# Engineering a nanobody against FliS

The target is the flagellar export chaperone FliS from Vagococcus.

Target sequence: MGYQKGVNAYKNSQILTASPKKIIDLLLEGAVKQIKLAQLALDQDNFEAVNIHLIKAQDIILELKLSVDTTVEGDIPNQLIEMYEFMFSRLVTANMEKDLELMELVIQMLEEFRETWQQL

Starting nanobody, numbered sequentially along the chain: QLQLVESGGGLVQAGGSMRLSCAASGFTDIFTIGWHRQAPGKQRELVAKIIFGLTRYDDSVKGRFTISRDNTKNTVYLQMNSLKVEDTAVYYCAASVFEGTGLEDYWGQGTQVTVSS

The two are predicted to dock like this:
Amino acid sequence: MGYQKGVNAYKNSQILTASPKKIIDLLLEGAVKQIKLAQLALDQDNFEAVNIHLIKAQDIILELKLSVDTTVEGDIPNQLIEMYEFMFSRLVTANMEKDLELMELVIQMLEEFRETWQQL
Amino acid sequence: QLQLVESGGGLVQAGGSMRLSCAASGFTDIFTIGWHRQAPGKQRELVAKIIFGLTRYDDSVKGRFTISRDNTKNTVYLQMNSLKVEDTAVYYCAASVFEGTGLEDYWGQGTQVTVSS
């Protein structure tokens, strides 16, 4: 994760992550898109596509988790990491069990968080 | 049985301040918690919410209202400053909570806030 020294210190959302606010927003959008594609694939009984899309969503969630600046004081960095770890865990289970409800749960969480993120 | 319990509403003059409280006793796995309001004849709308320490506000209250949470008492507050007649509504505490494989929504009974001119 790279950014110019000093650029990210001037905004609250930049303090929370090493990546620009817009990049985090695009990652959140991409994760939702991949999970929705997995749901469509499951409706078509295309289990190989379900696996591919959920793994892509998991990779995006891992990138979001790794983007959190753990050197920031307070509870928020750890709370963000816990949120992403929970999402990741639910996607692993959703893939193993082909569980549409778990896919929907993670979509709901990502969309709720994205709306908050956009206001920062 | 889990309940959200609001308090602190009432009558206040325009320009005044008021603080609402929401006791979330017994909730352990809260994803989001915050406040919505419903004015007479209107749909219920978001006022403010907390998701993992981050806050979101409706544009109409941004800069005037502050949401906060005391994790030791499991209580959420809405500090309302510079109140306007347009802020008159029933204010509801609401939470989305992890239960089983999904999220369950809980709503309080509401507390009336009336802002007089």

Every structure and every effect on binding described here is a computer prediction, not a measurement.

## Design 1: F98P

The binder's Phe98, in CDR3, rests against target Phe86 and Met109. In the prediction, F98P seems to enhance affinity, and this design becomes the current lead. Pro98 keeps only the Phe86 contact, but binder Thr101 gains a hydrogen bond to target Glu101, and binder Leu103 reaches target Met109. The compact, rigid proline may settle the loop so that its neighbours fit better.

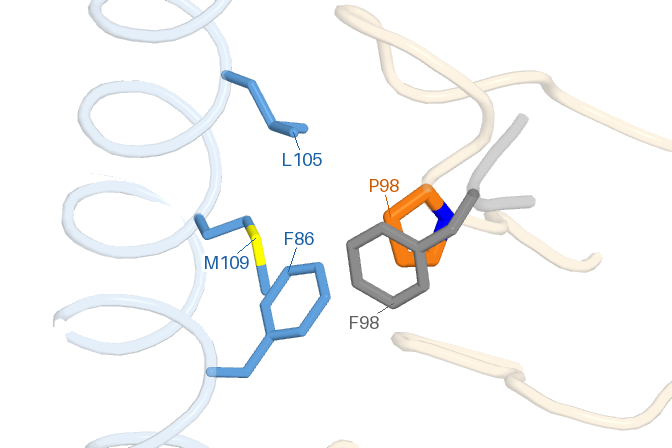
F98P is shown with the old side chain in gray, the new one in orange, and target Phe86, Leu105 and Met109 in blue. Each close-up shows one of several predicted models, with close polar atoms joined by dashes; the discussion ignores those that don't recur across predictions.

## Design 2: I51R

In CDR2, Ile51 lies against target Glu112, Phe113 and Thr116. The I51R change is predicted to hurt binding badly and is dropped. The variant cannot be placed reliably on FliS, so its contacts are unknown. A long, charged side chain probably suits this partly nonpolar spot poorly, even with a glutamate nearby.

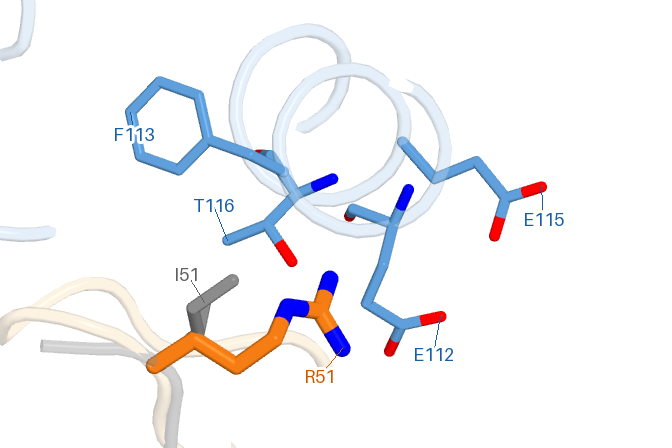
The I51R variant is laid onto the earlier design's pose beside target Glu112, Phe113, Glu115 and Thr116.

## Design 3: Y57I

Tyr57 of CDR2 forms a backbone hydrogen bond to target Gln119. The computed affinity of the Y57I variant, set against the current lead, comes out about even, and tyrosine stays. Ile57 only grazes Gln119, and binder Arg56 loses its contact with target Thr116. Neither these contacts nor the aromatic ring appears essential.

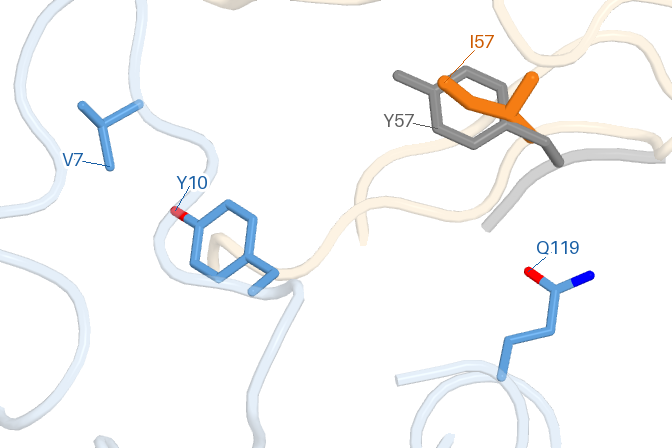
Y57I is shown with target Val7, Tyr10 and Gln119.

## Design 4: G102K

Gly102, in CDR3, makes only faint contact with target Leu105. In the G102K variant, the modelled interaction with the target is strengthened, so the current lead now carries F98P+G102K. Lys102 merely brushes target Glu101 and Leu105, and the contacts do not explain the gain. A positive charge near this acidic stretch of FliS may help, although no salt bridge appears.

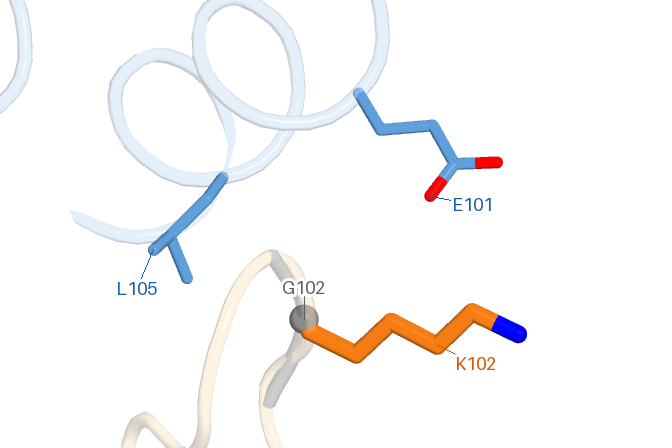
G102K is shown with target Glu101 and Leu105.

## Design 5: F31W

The ring of Phe31, in CDR1, sits against target Met109 and Glu112. Swapping in tryptophan is expected to leave the nanobody a weaker binder, so F31W is set aside. Trp31 touches target Met83, Phe86, Met87 and Met109 but leaves Glu112, while binder Pro98 picks up target Met109. The larger ring may have to sit less comfortably to find room: wider contact need not mean a better fit.

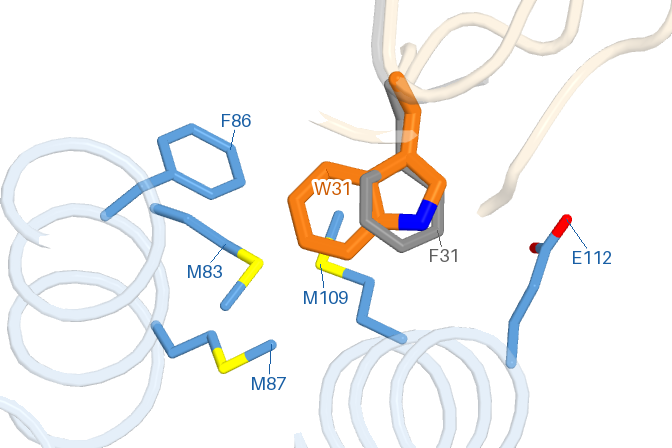
F31W is shown with target Met83, Phe86, Met87, Met109 and Glu112.

## Design 6: F31N

This swap puts a small amide where binder Phe31 meets target Met109 and Glu112. F31N seems to diminish predicted affinity and is not kept. Asn31 still touches Met109, and both it and binder Thr32 form hydrogen bonds to target Glu112. Polar groups must shed water to make such bonds, which probably leaves too little gain to repay the loss of the ring.

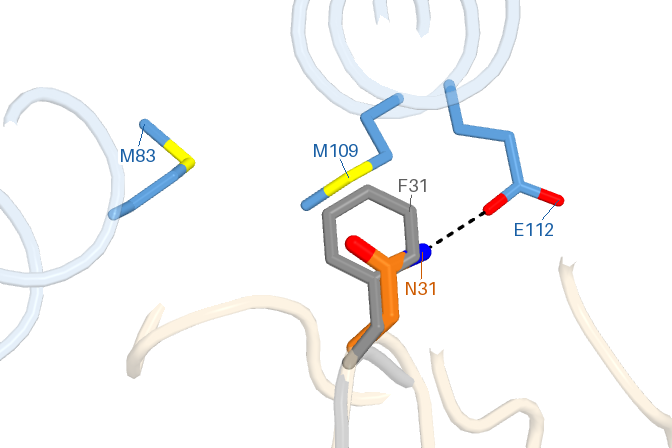
F31N is shown with target Met83, Met109 and Glu112.

## Design 7: L103F

Leu103 of CDR3 nestles against target Leu105 and Met109. The L103F change hurts computed binding severely, and the current lead keeps its leucine. Phe103 retains both partners and adds target Gln108, so the contacts alone do not account for the drop. A broad, rigid ring may follow this helical surface less well than leucine does.

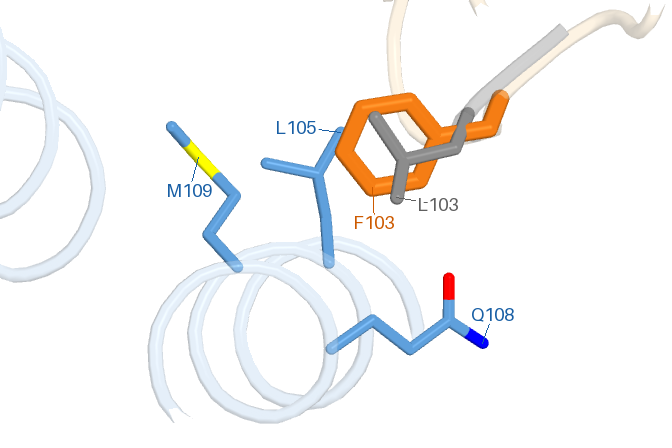
L103F is shown with target Leu105, Gln108 and Met109.

## Design 8: F31K

Here a flexible, charged chain replaces binder Phe31 and its contacts with target Met109 and Glu112. Set against the current lead, the predicted affinity of the F31K variant comes out far behind, and the swap is discarded. Lys31 leaves both partners for a salt bridge with target Glu82, and the nanobody shifts on FliS. Target Met109 gains contact with binder Phe52 and loses binder Leu103. The salt bridge apparently cannot replace the ring's nonpolar packing.

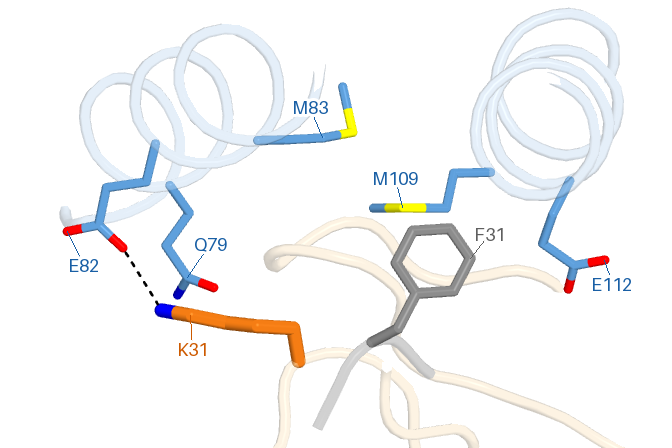
F31K is shown with target Gln79, Glu82, Met83, Met109 and Glu112.

## Design 9: F31Q

Glutamine, a longer amide than asparagine, now takes the place of binder Phe31 beside target Met109 and Glu112. In the F31Q variant, the modelled interaction is greatly weakened, and phenylalanine stays. Gln31 touches Met109 and, along with binder Thr32, hydrogen-bonds to target Glu112. The nanobody also moves: its Arg56 gains a hydrogen bond to target Gln119, and its Phe52 loses target Gln79. Together, the swaps at position 31 suggest that both the size and the nonpolar character of phenylalanine matter.

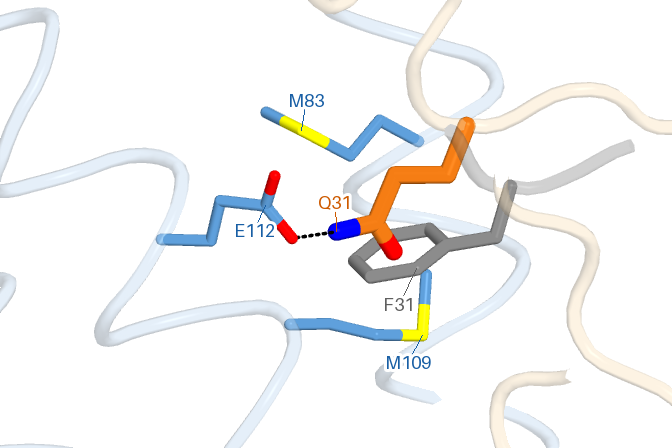
F31Q is shown with target Met83, Met109 and Glu112.

## Design 10: T32S

Thr32, in CDR1, leans on target Glu112. Swapping in serine is predicted to leave the nanobody about as good a binder, and T32S is not carried forward. Ser32 only skims Glu112, which suggests that the packing supplied by threonine's methyl group is worth little.

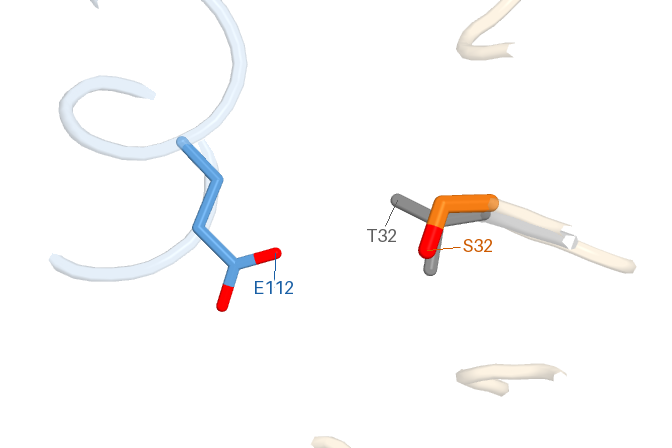
T32S is shown with target Glu112.

## Design 11: T101S

The binder's Thr101, in CDR3, hydrogen-bonds to target Glu101 and lies against that residue and target Leu102. T101S seems to leave computed affinity intact, and the current lead is unchanged. Ser101 still touches both residues but directs its hydrogen bond to target Asp99. Either small hydroxyl side chain can apparently find an acidic partner here.

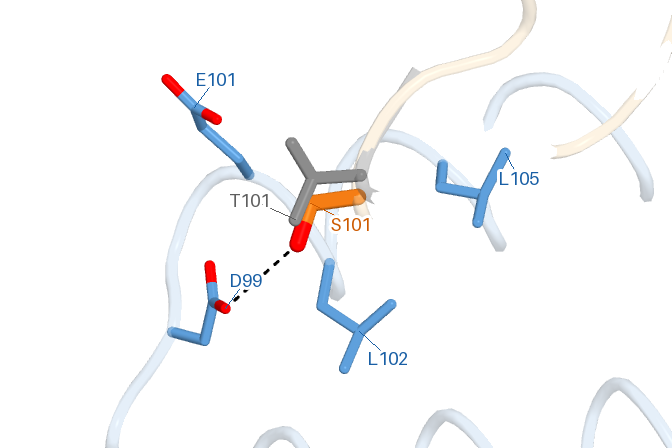
T101S is shown with target Asp99, Glu101, Leu102 and Leu105.

## Design 12: T28S

Thr28 of CDR1 has no consistent contact with FliS. The T28S change is neutral for predicted binding, so threonine remains. Ser28 likewise finds no lasting partner, and a conservative swap away from the interface probably has little to disturb.

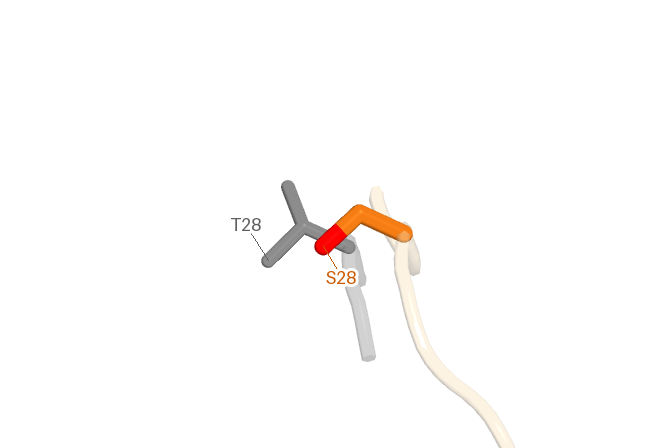
T28S is shown with no target residue near enough to draw.

## Design 13: Y57R

This swap introduces a positive charge at binder Tyr57, whose backbone bonds to target Gln119. The modelled affinity of the Y57R variant comes out about level with the current lead, and the swap is not adopted. Arg57 makes the same backbone hydrogen bond. With isoleucine also tolerated, the identity of this side chain seems to matter little.

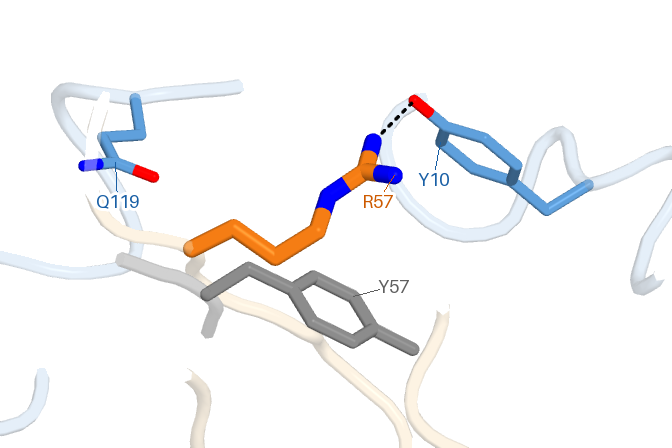
Y57R is shown with target Tyr10 and Gln119.

## Design 14: T55M

Thr55, in CDR2, only just reaches target Thr116 and Leu120. In the T55M variant, the predicted interaction is preserved, and the current lead stands. Met55 extends to target Tyr10, but that contact may be too peripheral to repay the cost of ordering a flexible side chain.

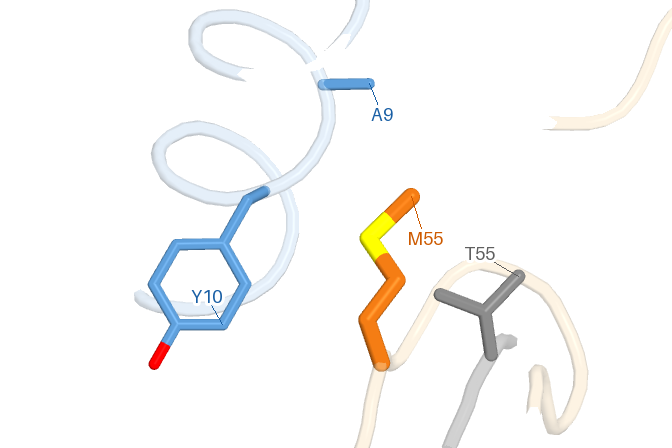
T55M is shown with target Ala9 and Tyr10.

## Design 15: T32R

The binder's Thr32 rests against the acidic Glu112 of the target. Swapping in arginine is expected to make the nanobody a weaker binder, and T32R is dropped. Arg32 keeps the contact and adds a salt bridge to Glu112, while binder Lys49 gains one to target Glu115. These contacts do not explain the loss. Since Lys49 already pairs with Glu112, crowding in another bulky cation may cost more than it returns.

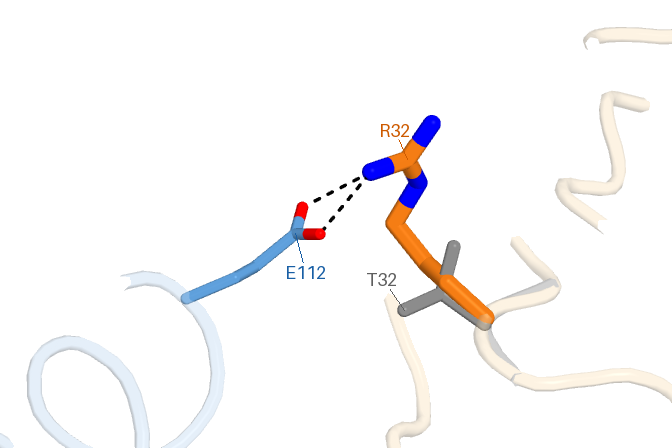
T32R is shown with target Glu112.

## Design 16: F52A

Phe52 of CDR2 lies across target Gln79 and Met83. F52A seems to enhance predicted affinity greatly, and it joins F98P+G102K in the current lead. Ala52 touches target Gln79 and Leu80, and the binder's framework residue Lys62 now reaches target Gln119. The ring may have acted as a wedge, whose removal lets the loop settle against the helix.

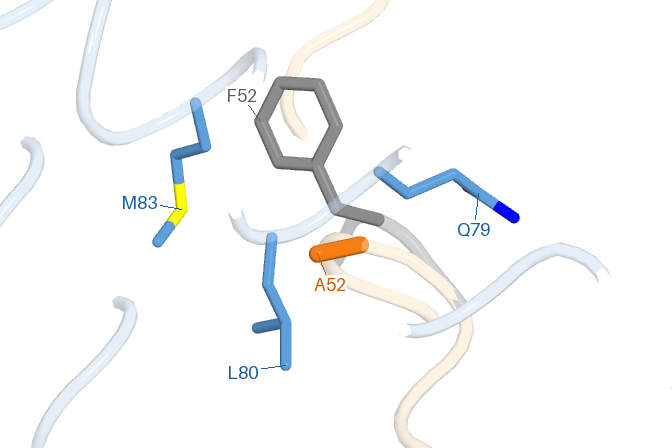
F52A is shown with target Gln79, Leu80 and Met83.

## Design 17: G53V

Gly53, also in CDR2, makes a backbone hydrogen bond to target Gln79. The G53V change hurts modelled binding sharply and is not kept. Val53 touches target Leu16, Ile76, Gln79 and Leu80, but the hydrogen bond is gone. Binder Ala52 trades target Gln79 and Leu80 for Phe113, binder Leu54 trades target Ile76 for Thr116, and binder Ile51 also gains Thr116. The branched side chain probably forces a rearrangement of a loop that glycine allows to fit closely.

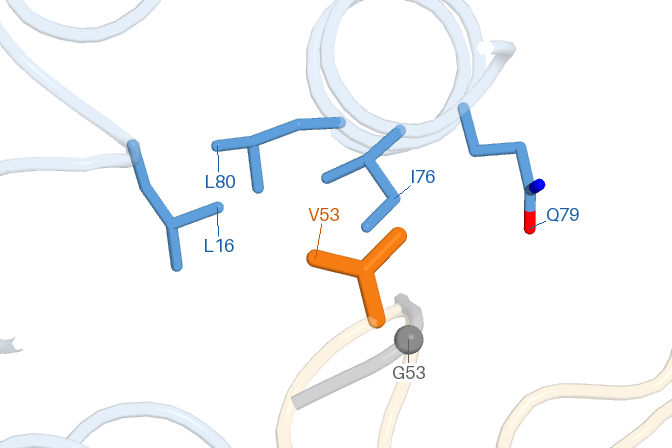
G53V is shown with target Leu16, Ile76, Gln79 and Leu80.

## What FliS wants from a binder

The best design overall is Design 16, F52A+F98P+G102K. It is predicted to bind far better than the starting nanobody, and its interface is modelled with confidence.

Final sequence: QLQLVESGGGLVQAGGSMRLSCAASGFTDIFTIGWHRQAPGKQRELVAKIIAGLTRYDDSVKGRFTISRDNTKNTVYLQMNSLKVEDTAVYYCAASVPEGTKLEDYWGQGTQVTVSS

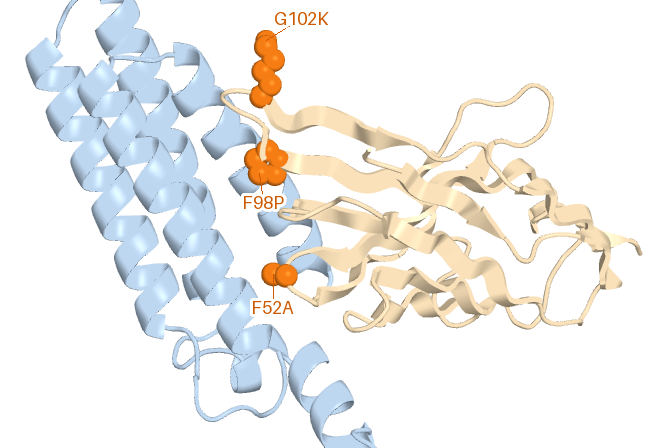
The whole final complex is shown with the target in pale blue, the binder in pale orange, and the side chains that differ from the start as orange spheres.

The predictions favor nonpolar side chains of well-matched size on the FliS helices. Binder Phe31 covers target Met83, Met109 and Glu112, and it outperforms the larger, polar and charged replacements tried. Binder Ile51, on target Glu112 and Phe113, is strongly preferred to arginine, as is binder Leu103, on target Leu105, to phenylalanine. Binder Leu54 meets target Leu16, Ile76, Phe113, Trp117 and Leu120, although no swap tests it.

In the binder's loops, the predictions favor compact residues at Ala52, Gly53 and Pro98, along with lysine over glycine at 102 and either threonine or serine at 101. Binder Lys49 and Arg56, also untested, form salt bridges with target Glu112 and Glu115, respectively. Binder positions 28, 55 and 57 tolerate the swaps tried, while 32 accepts serine but fares worse with arginine.

The predictions argue against extra bulk at binder positions 31, 52, 53 and 103, and against trading nonpolar packing at 31 or 51 for polarity or charge. On this surface, a new hydrogen bond, salt bridge or broader contact does not by itself improve computed binding, and the largest predicted gain comes from making a side chain smaller.